Mutating a nanobody against a Tepidimonas winged helix-turn-helix protein

The target is a winged helix-turn-helix DNA-binding protein from Tepidimonas.

Target sequence: MRPARSTDPWTSHEAADRTAEFAPTQRNRILGMLRLYGPLTPEEISNLLGFEPYAIRKRLPELQKAGLAMPTGEVKPTRSGRHQRVWRAI

Starting nanobody, numbered sequentially rather than by an antibody scheme: QVQLVESGGGLVQAGGSLRLSCAASGITLKYAVTAWYRQDPGKQRALVARIAIGGYIHYDDSVKGRFTISRDNAKNTVHLQMNSLKPEDTAVYYCNALDVDEPQQYWGQGTQVTVSS

Modelled complex:
């Protein structure tokens, strides 16, 4: 059953909050950050959006498969000293 | 239309404290990334502290342990408690909100903080 025609998804904040953990919402927000801020590591995206690191690591390859994001070829150290690939929007 | 209005700046002696406040209208800060930035004359704005949507808080290393960012969802305000102030904290402080779904950043007009030695 579809909602009434006057209902927009973005005007239903309570429903949007519960769906923000779904992969399509996470992908859109991650892509938005790459477009707004330019190239970012998964740690930098996690710090911006508050998503769990494993979710970021799953969404970025999905965006790449969709032709919307790609690794730049650069790496940056994280706070722990590990290295992460830098990603950009296509 | 989105408005962010900072208050609480002023002149304070080194070692003192100030509390900055930012009142938002046209955007619900609970659903935004909120932050404080500061700008020294002739330099770019630099991040001081940020609250992500999920509540994760990040501080610049130069203020960690001295500054505390917080958000009051009921009043739709974000605050920066600044303790143990140093002359190098002197800057214009800006409230920033990021709507992650547009996406779009919004900025206040800034409030001056001056720390005398």
């Amino acid at each position: 059953m579809r909602p009434a025609r006057s209902t927009d998804p973005w005007t239903s904040h309570e429903a949007a909050d519960r769906t923000a953990e779904f992969a399509p919402t996470q992908r859109n927000r991650i892509l938005g950050m790459l477009r707004l801020y330019g190239p970012l590591t998964p740690e930098e995206i996690s710090n911006l959006l508050g998503f769990e690191p494993y979710a970021i690591r799953k969404r970025l390859p999905e965006l790449q498969k969709a032709g919307l994001a790609m690794p730049t070829g650069e790496v940056k150290p994280t706070r722990s000293g590990r290295h992460q690939r830098v990603w950009r929007a296509i | 239309q989105v408005q962010l209005v900072e208050s609480g700046g002023g002149l304070v002696q080194a070692g003192g404290s100030l509390r900055l406040s930012c009142a938002a209208s046209g955007i619900t800060l609970k659903y935004a990334v909120t932050a404080w930035y500061r700008q020294d004359p002739g330099k770019q704005r630099a991040l001081v502290a940020r609250i992500a949507i999920g509540g994760y808080i990040h501080y610049d290393d130069s203020v960690k342990g001295r500054f505390t960012i917080s958000r009051d969802n009921a009043k739709n305000t974000v605050h920066l408690q600044m303790n143990s102030l140093k002359p190098e904290d002197t800057a214009v402080y800006y409230c920033n909100a990021l709507d992650v779904d547009e996406p779009q950043q919004y900025w206040g007009q800034g409030t001056q903080v001056t720390v005398s030695s």

Every structure here is modeled, and every verdict on binding is a prediction from the modeled interface, not a measurement.

The first design, I53L/L98V, is predicted to improve binding greatly and becomes the running best. In CDR2, I53 only grazes target R29 and L49, whereas leucine settles against L49 and makes a main-chain hydrogen bond with target L48. In CDR3, L98 lies on target M33 and Y37, and the shorter valine meets L36 instead. The nanobody shifts, and its R50 leaves target L48. Reshaping these aliphatic side chains probably lets the loops seat better, though neither mutation can be credited alone.

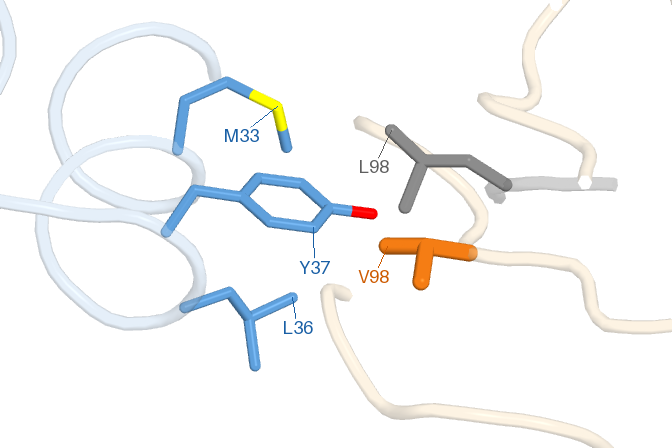
L98V beside target M33, L36 and Y37, with the old side chain in gray, the new one in orange and target residues in blue. In every panel, a dashed line is a polar contact in that particular model; only those that persist from model to model count as bonds in the text.

Y31H/G54D ranks far lower than the running best and is dropped. Y31 in CDR1 rests against target R18, while histidine finds no stable partner. In CDR2, aspartate presses on target G50, which the glycine only brushed. The pose moves, bringing binder Q105 onto target L36. The cost could come from losing the tyrosine's broad packing surface, from placing a carboxylate at the interface without a salt bridge, or from both.

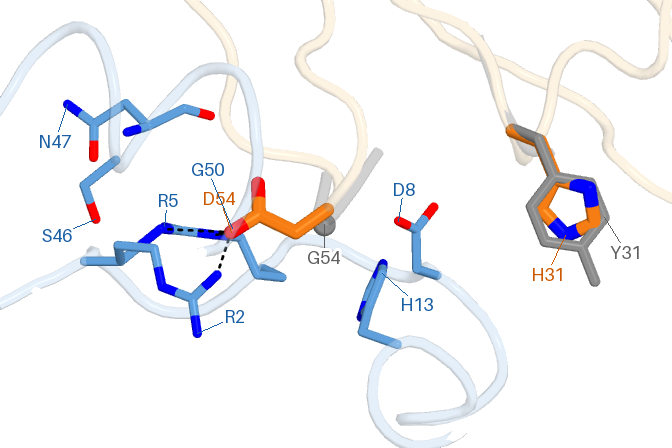
Y31H/G54D, with the old binder superposed on the new pose and target residues including H13, N47 and G50.

Y31D/D101S is predicted to impair binding and is not kept. D101 in CDR3 forms salt bridges with target R18 and R29 and a backbone hydrogen bond to N28; serine retains only glancing contact with N28 and R29. Aspartate at binder position 31, like histidine, has no lasting contact. Binder R50 regains target L48 as binder V33 loses it. Removing an acid from between arginines is a plausible cause, but the tyrosine is lost in the same step.

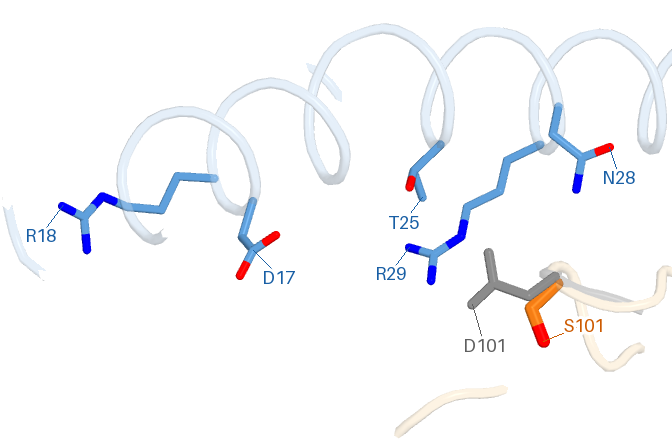
D101S among target D17, R18, T25, N28 and R29.

Lengthening both CDR3 aspartates, D99E/D101E, gives a design that ranks lower, so the aspartates stay. Position 99 trades its salt bridge with target R18 for a light touch on M33 and L36. E101 keeps the bonds to target N28 and R29, but it too loses R18. Binder V33 and V98 also come away from target L48 and L36, respectively. Since the charge is unchanged, the reach of the carboxylates seems to matter, and an extra methylene may disturb the packing around them.

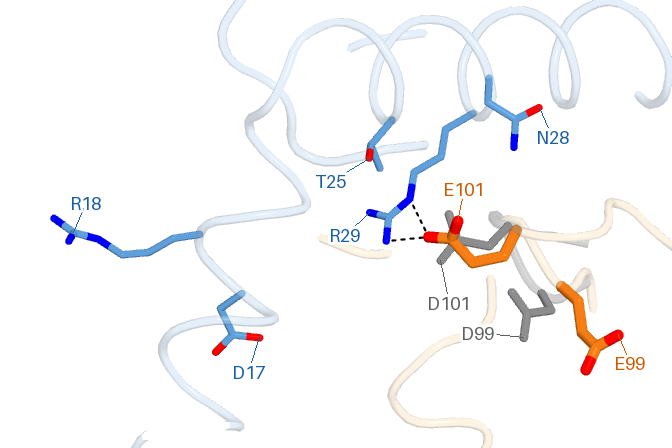
D99E/D101E with target D17, R18, T25, N28 and R29.

With L53D/Y56R, the prediction is impaired binding, and the running best stands. D53 keeps the leucine's contacts with target L48 and L49, adding a salt bridge to R29 and a main-chain hydrogen bond to G50. Position 56 exchanges packing on target N47 for a hydrogen bond to S46, and in the shifted pose binder I27 and T28 reach target S6. These gains do not explain the result. Perhaps stripping water from an aspartate beside a leucine costs more than the new bonds repay.

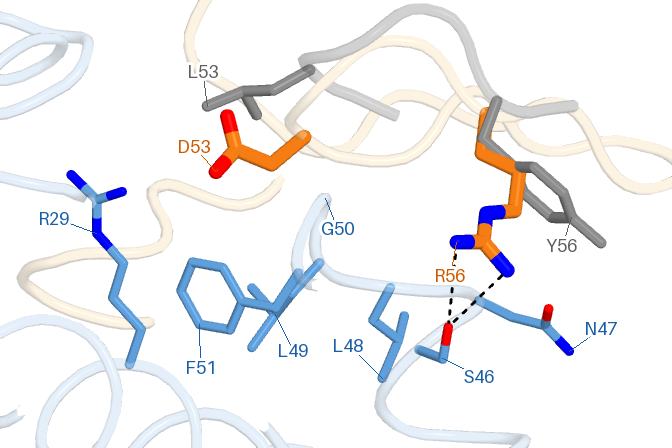
L53D/Y56R near target R29 and S46 through F51, with the old binder laid onto the new pose.

A52T/P103Q ranks much lower and is set aside. A52 lies against target L48; threonine keeps that contact, packs against N47 and hydrogen bonds to its backbone. P103 covers target G32 and L36, while glutamine keeps G32 and gives up L36 for a hydrogen bond to N28. As the pose changes, binder V98 also loses target L36. The larger polar side chains may be pushing the nanobody off a useful hydrophobic contact.

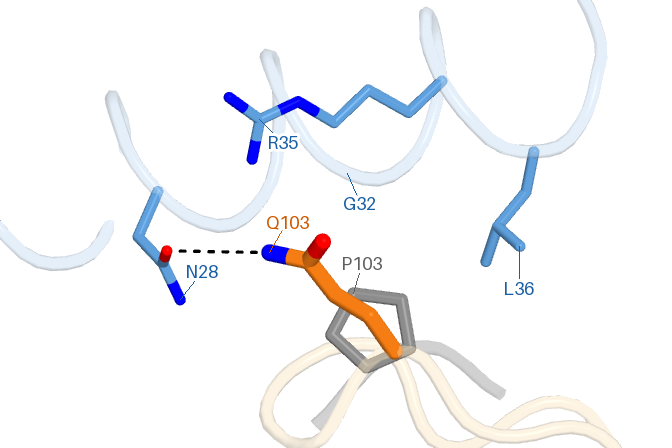
P103Q with target N28, G32, R35 and L36.

R50V/V100Y is predicted to impair binding severely and is discarded. In the running best, R50 only skims target Y37 and L48, while V100 nestles among target R29, M33 and L49. The variant cannot be placed reliably on the target, so its contacts are unknown. A tyrosine may be too large for the valine's niche, although the loss of the arginine could matter as well.

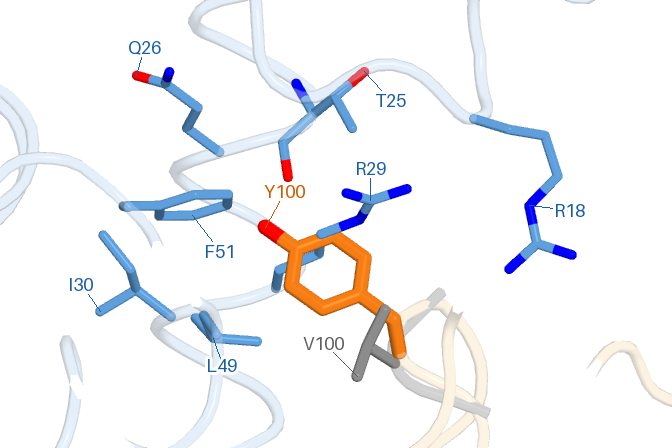
V100Y laid onto the earlier design's pose, with target residues including T25, R29 and L49.

V33I/G54K ranks higher and takes over as the running best. V33 in CDR1 contacts target L48, and isoleucine, longer by a carbon, spans both L48 and M33. Lysine packs against target G50, where glycine had little to offer. The pose adjusts so that binder R50 meets target L48 and binder Q105 replaces V98 against target L36. Fuller coverage of the hydrophobic surface is a reasonable explanation, though the lysine's share cannot be separated from the isoleucine's.

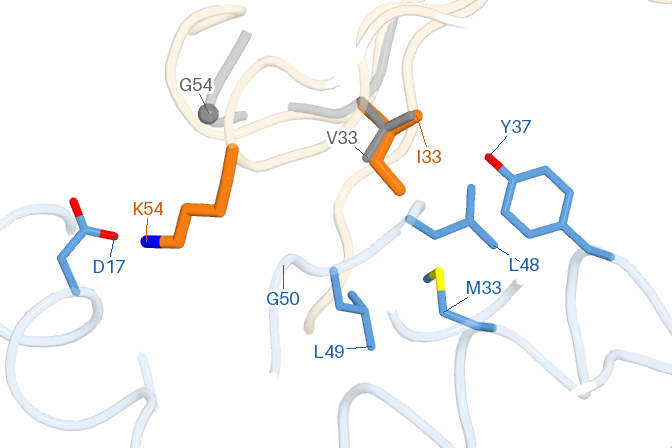
V33I/G54K with target D17, M33, Y37 and L48 through G50, the old binder overlaid on the new pose.

Trimming two side chains with A52G/P103A is predicted to improve binding, and both mutations join the running best. Glycine has only faint contact with target N47 and L48, where alanine packed on L48. A103 stays on target G32 but lacks the proline's contact with L36. Direct contact decreases at both sites, so it does not account for the gain. Less bulk and a freer backbone might let neighboring residues settle more comfortably.

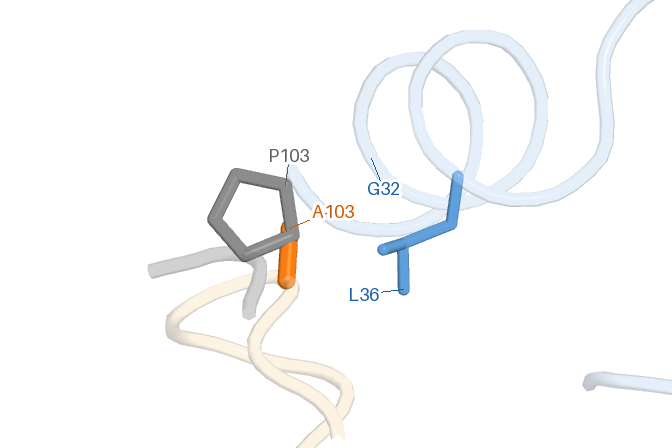
P103A next to target G32 and L36.

Y56F/Q104E leaves the ranking essentially unchanged and is not adopted. Without the hydroxyl, position 56 loses its hydrogen bond to target R79, but the ring still lies on target N47. Neither glutamine nor glutamate at binder position 104 engages the target consistently. The bond to R79 therefore looks dispensable, as often happens when water can take a partner's place.

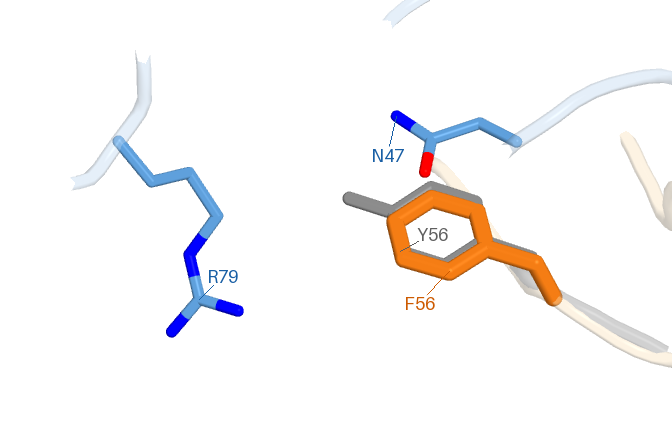
Y56F with target N47 and R79.

L53I/Y56S ranks about level with the running best, which is retained. Isoleucine reproduces the leucine's main-chain bond to target L48 and its packing on L49. Serine loses target R79 but stays against N47 and hydrogen bonds to it, while binder R50 slips off target Y37. Apparently position 56 can do without a ring. Isoleucine, the starting residue at 53, also seems adequate in this setting, a reason for caution in assigning the first design's gain to leucine.

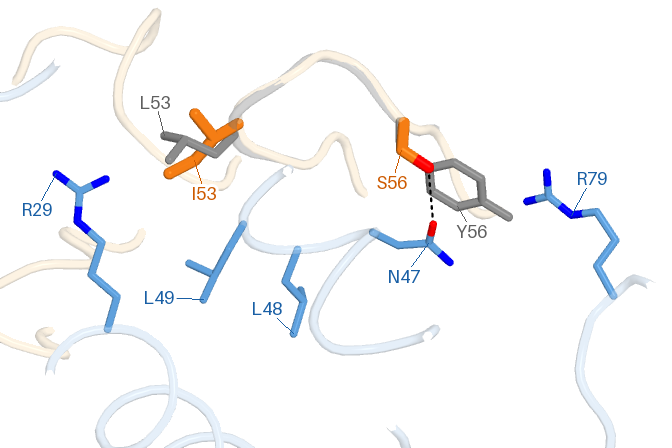
L53I/Y56S beside target R29, N47, L48, L49 and R79.

For I33P/V100L, binding is predicted to be strongly impaired, and neither mutation is kept. Proline holds on to target L48 but no longer reaches M33. L100 touches the same target residues as valine, R29, M33 and L49, yet its neighbors are disturbed: binder D101 loses its backbone bond to target N28, and binder A103 leaves target G32. Binder V98 picks up target Y37. Leucine may wedge CDR3 away from the helix, and proline, lacking an amide hydrogen, may distort the backbone around position 33.

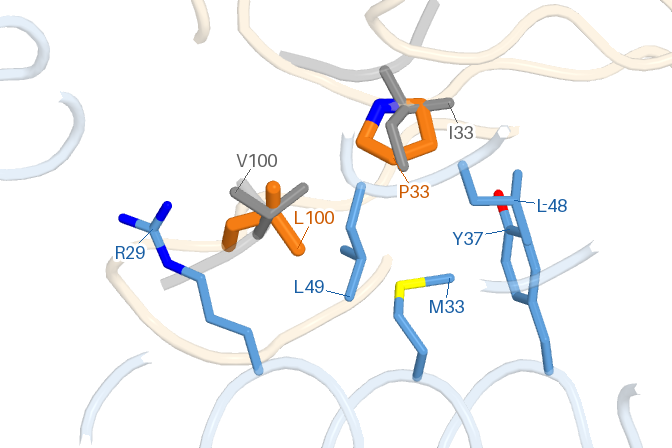
I33P/V100L with target R29, M33, Y37, L48 and L49.

L53V/D101Y ranks far lower and goes no further. Tyrosine packs against target W10 and R29, replacing the aspartate's salt bridge to R29 and backbone bond to N28. Valine keeps the leucine's contacts and adds a main-chain bond to target N47 and packing on L48 and G50. The nanobody moves: its K54 leaves target G50 for S46 and N47, its I33 gains target Y37, and its Y31 and R50 lose target D17 and L48, respectively. The new contacts seem a poor exchange for the charge pair and the earlier pose.

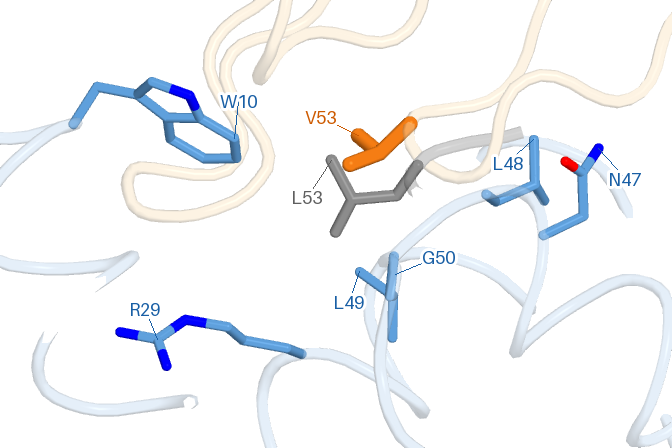
L53V with target W10, R29 and N47 through G50.

Y56F/V100P makes little difference to predicted binding, and the running best is unchanged. Phenylalanine lies against target N47 and R79 without the tyrosine's hydrogen bond. Proline keeps the valine's contact with target R29 but loses M33 and L49, so the contacts alone would suggest a penalty. Staying compact may matter more at binder position 100 than touching every side of the niche.

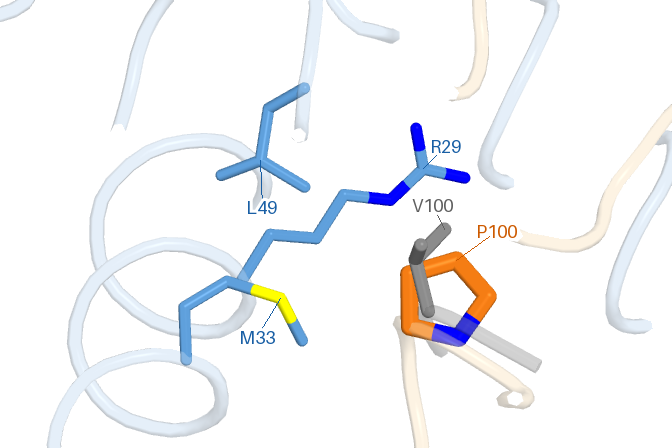
V100P against target R29, M33 and L49.

Putting aromatic rings into CDR3 with A103Y/Q105F is predicted to impair binding, so the design is dropped. Tyrosine contacts target G32 just as alanine does, and phenylalanine extends the glutamine's contact with target L36 to Y37. Binder Y56 gains packing on target R79, but binder R50 loses target Y37, and D101 loses its backbone bond to target N28. A glycine in a helix allows close approach, and a large ring opposite target G32 may hold the loop too far out.

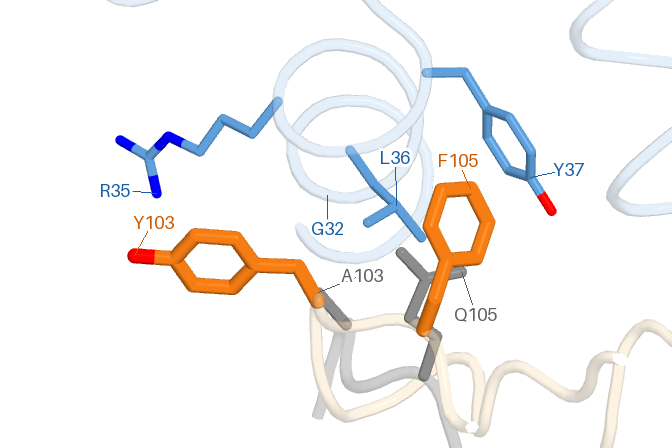
A103Y/Q105F alongside target G32, R35, L36 and Y37.

R50F/D101S ranks far below the running best and is rejected. By this stage R50 packs against target Y37 and L48, while D101 binds target N28 and R29 as before. No trustworthy pose emerges for the variant. Both positions have already been changed in designs that ranked lower, so either loss could contribute.

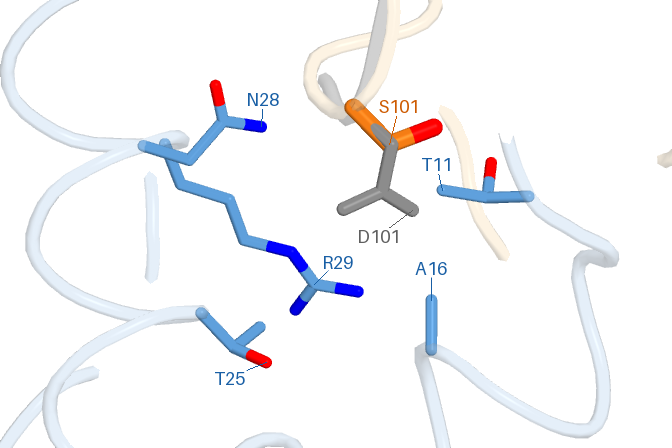
D101S superposed on the earlier design's pose, with target T11, A16, T25, N28 and R29.

R50K/Y56D is predicted to impair binding sharply and is not carried forward. Lysine preserves the positive charge and the contact with target L48 but misses Y37. Aspartate remains on target N47 without the tyrosine's bond to R79. Similar contacts were lost in L53I/Y56S with little effect, so they hardly explain a drop this large. The flat guanidinium of binder R50 may have a role that lysine cannot fill, or a charge at position 56 may be costly to bury.

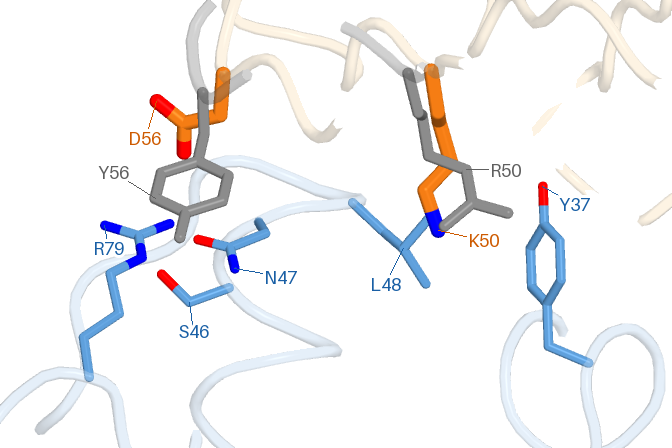
R50K/Y56D with target Y37, S46, N47, L48 and R79.

V98L/V100Y ranks much lower, leaving the running best in place. The valines it replaces sit against target L36 and among target R29, M33 and L49, respectively, and the variant's placement is too uncertain to interpret. Both designs containing Y100 behave this way despite different accompanying mutations, which points toward crowding by the tyrosine without proving it.

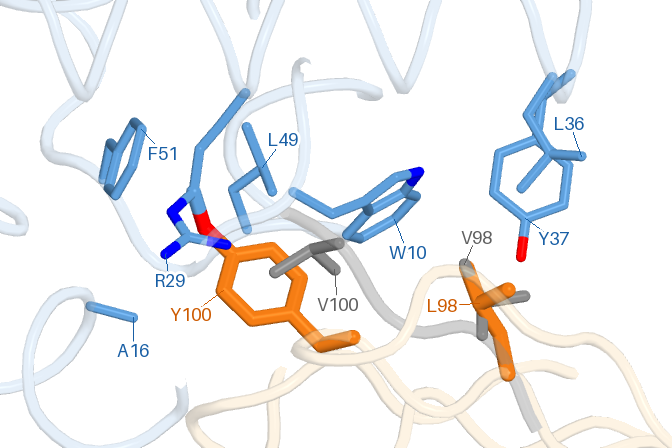
V98L/V100Y with target residues including R29, L36, Y37 and L49.

The best design overall is V33I/A52G/I53L/G54K/L98V/P103A. It ranks far higher than the starting nanobody, and its interface is predicted with confidence.

Final sequence: QVQLVESGGGLVQAGGSLRLSCAASGITLKYAITAWYRQDPGKQRALVARIGLKGYIHYDDSVKGRFTISRDNAKNTVHLQMNSLKPEDTAVYYCNAVDVDEAQQYWGQGTQVTVSS

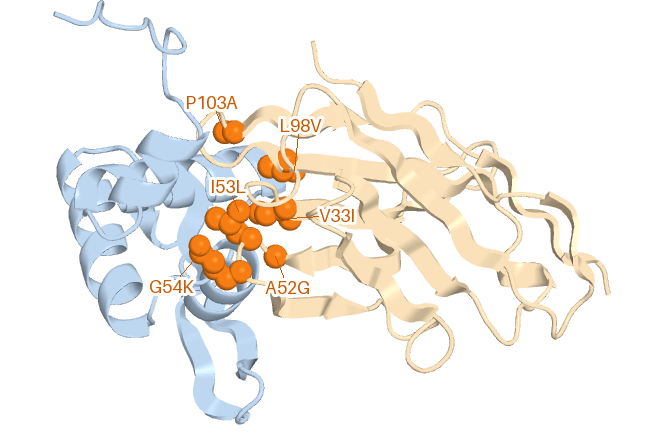
The whole final complex, with the target in pale blue, the binder in pale orange and side chains that differ from the start as orange spheres.

The predictions favor a binder that covers the target's hydrophobic M33, L36, L48 and L49 with modestly sized aliphatic side chains. Binder I33 spans target M33 and L48, V98 meets target L36, and a compact residue at 100, valine or possibly proline, sits against target R29. Leucine or isoleucine at binder position 53 packs on target L49 while its backbone bonds to L48. Small residues are favored at binder positions 52 and 103, where glycine and alanine arrived together.

Around that core, the predictions favor keeping binder D101 paired with target R29 and N28, binder R50 on target Y37 and L48, and binder Y31 on target H13 and D17. Every design that replaces one of these ranks lower, though always with a second mutation present. In the final model, binder K54 forms a salt bridge with target D17, D99 hydrogen bonds to target H13, and Q105 rests on target L36. Binder position 56, against target N47, accepts neutral tyrosine, phenylalanine or serine.

With the same caution about paired mutations, the predictions argue against bulk at binder positions 100 and 103, proline at 33, aspartate at 53 or 54, a charge at 56, and longer acids at 99 and 101. On this target, added contacts tend to be a poor bargain when they displace CDR3 from the helix running from N28 to L36.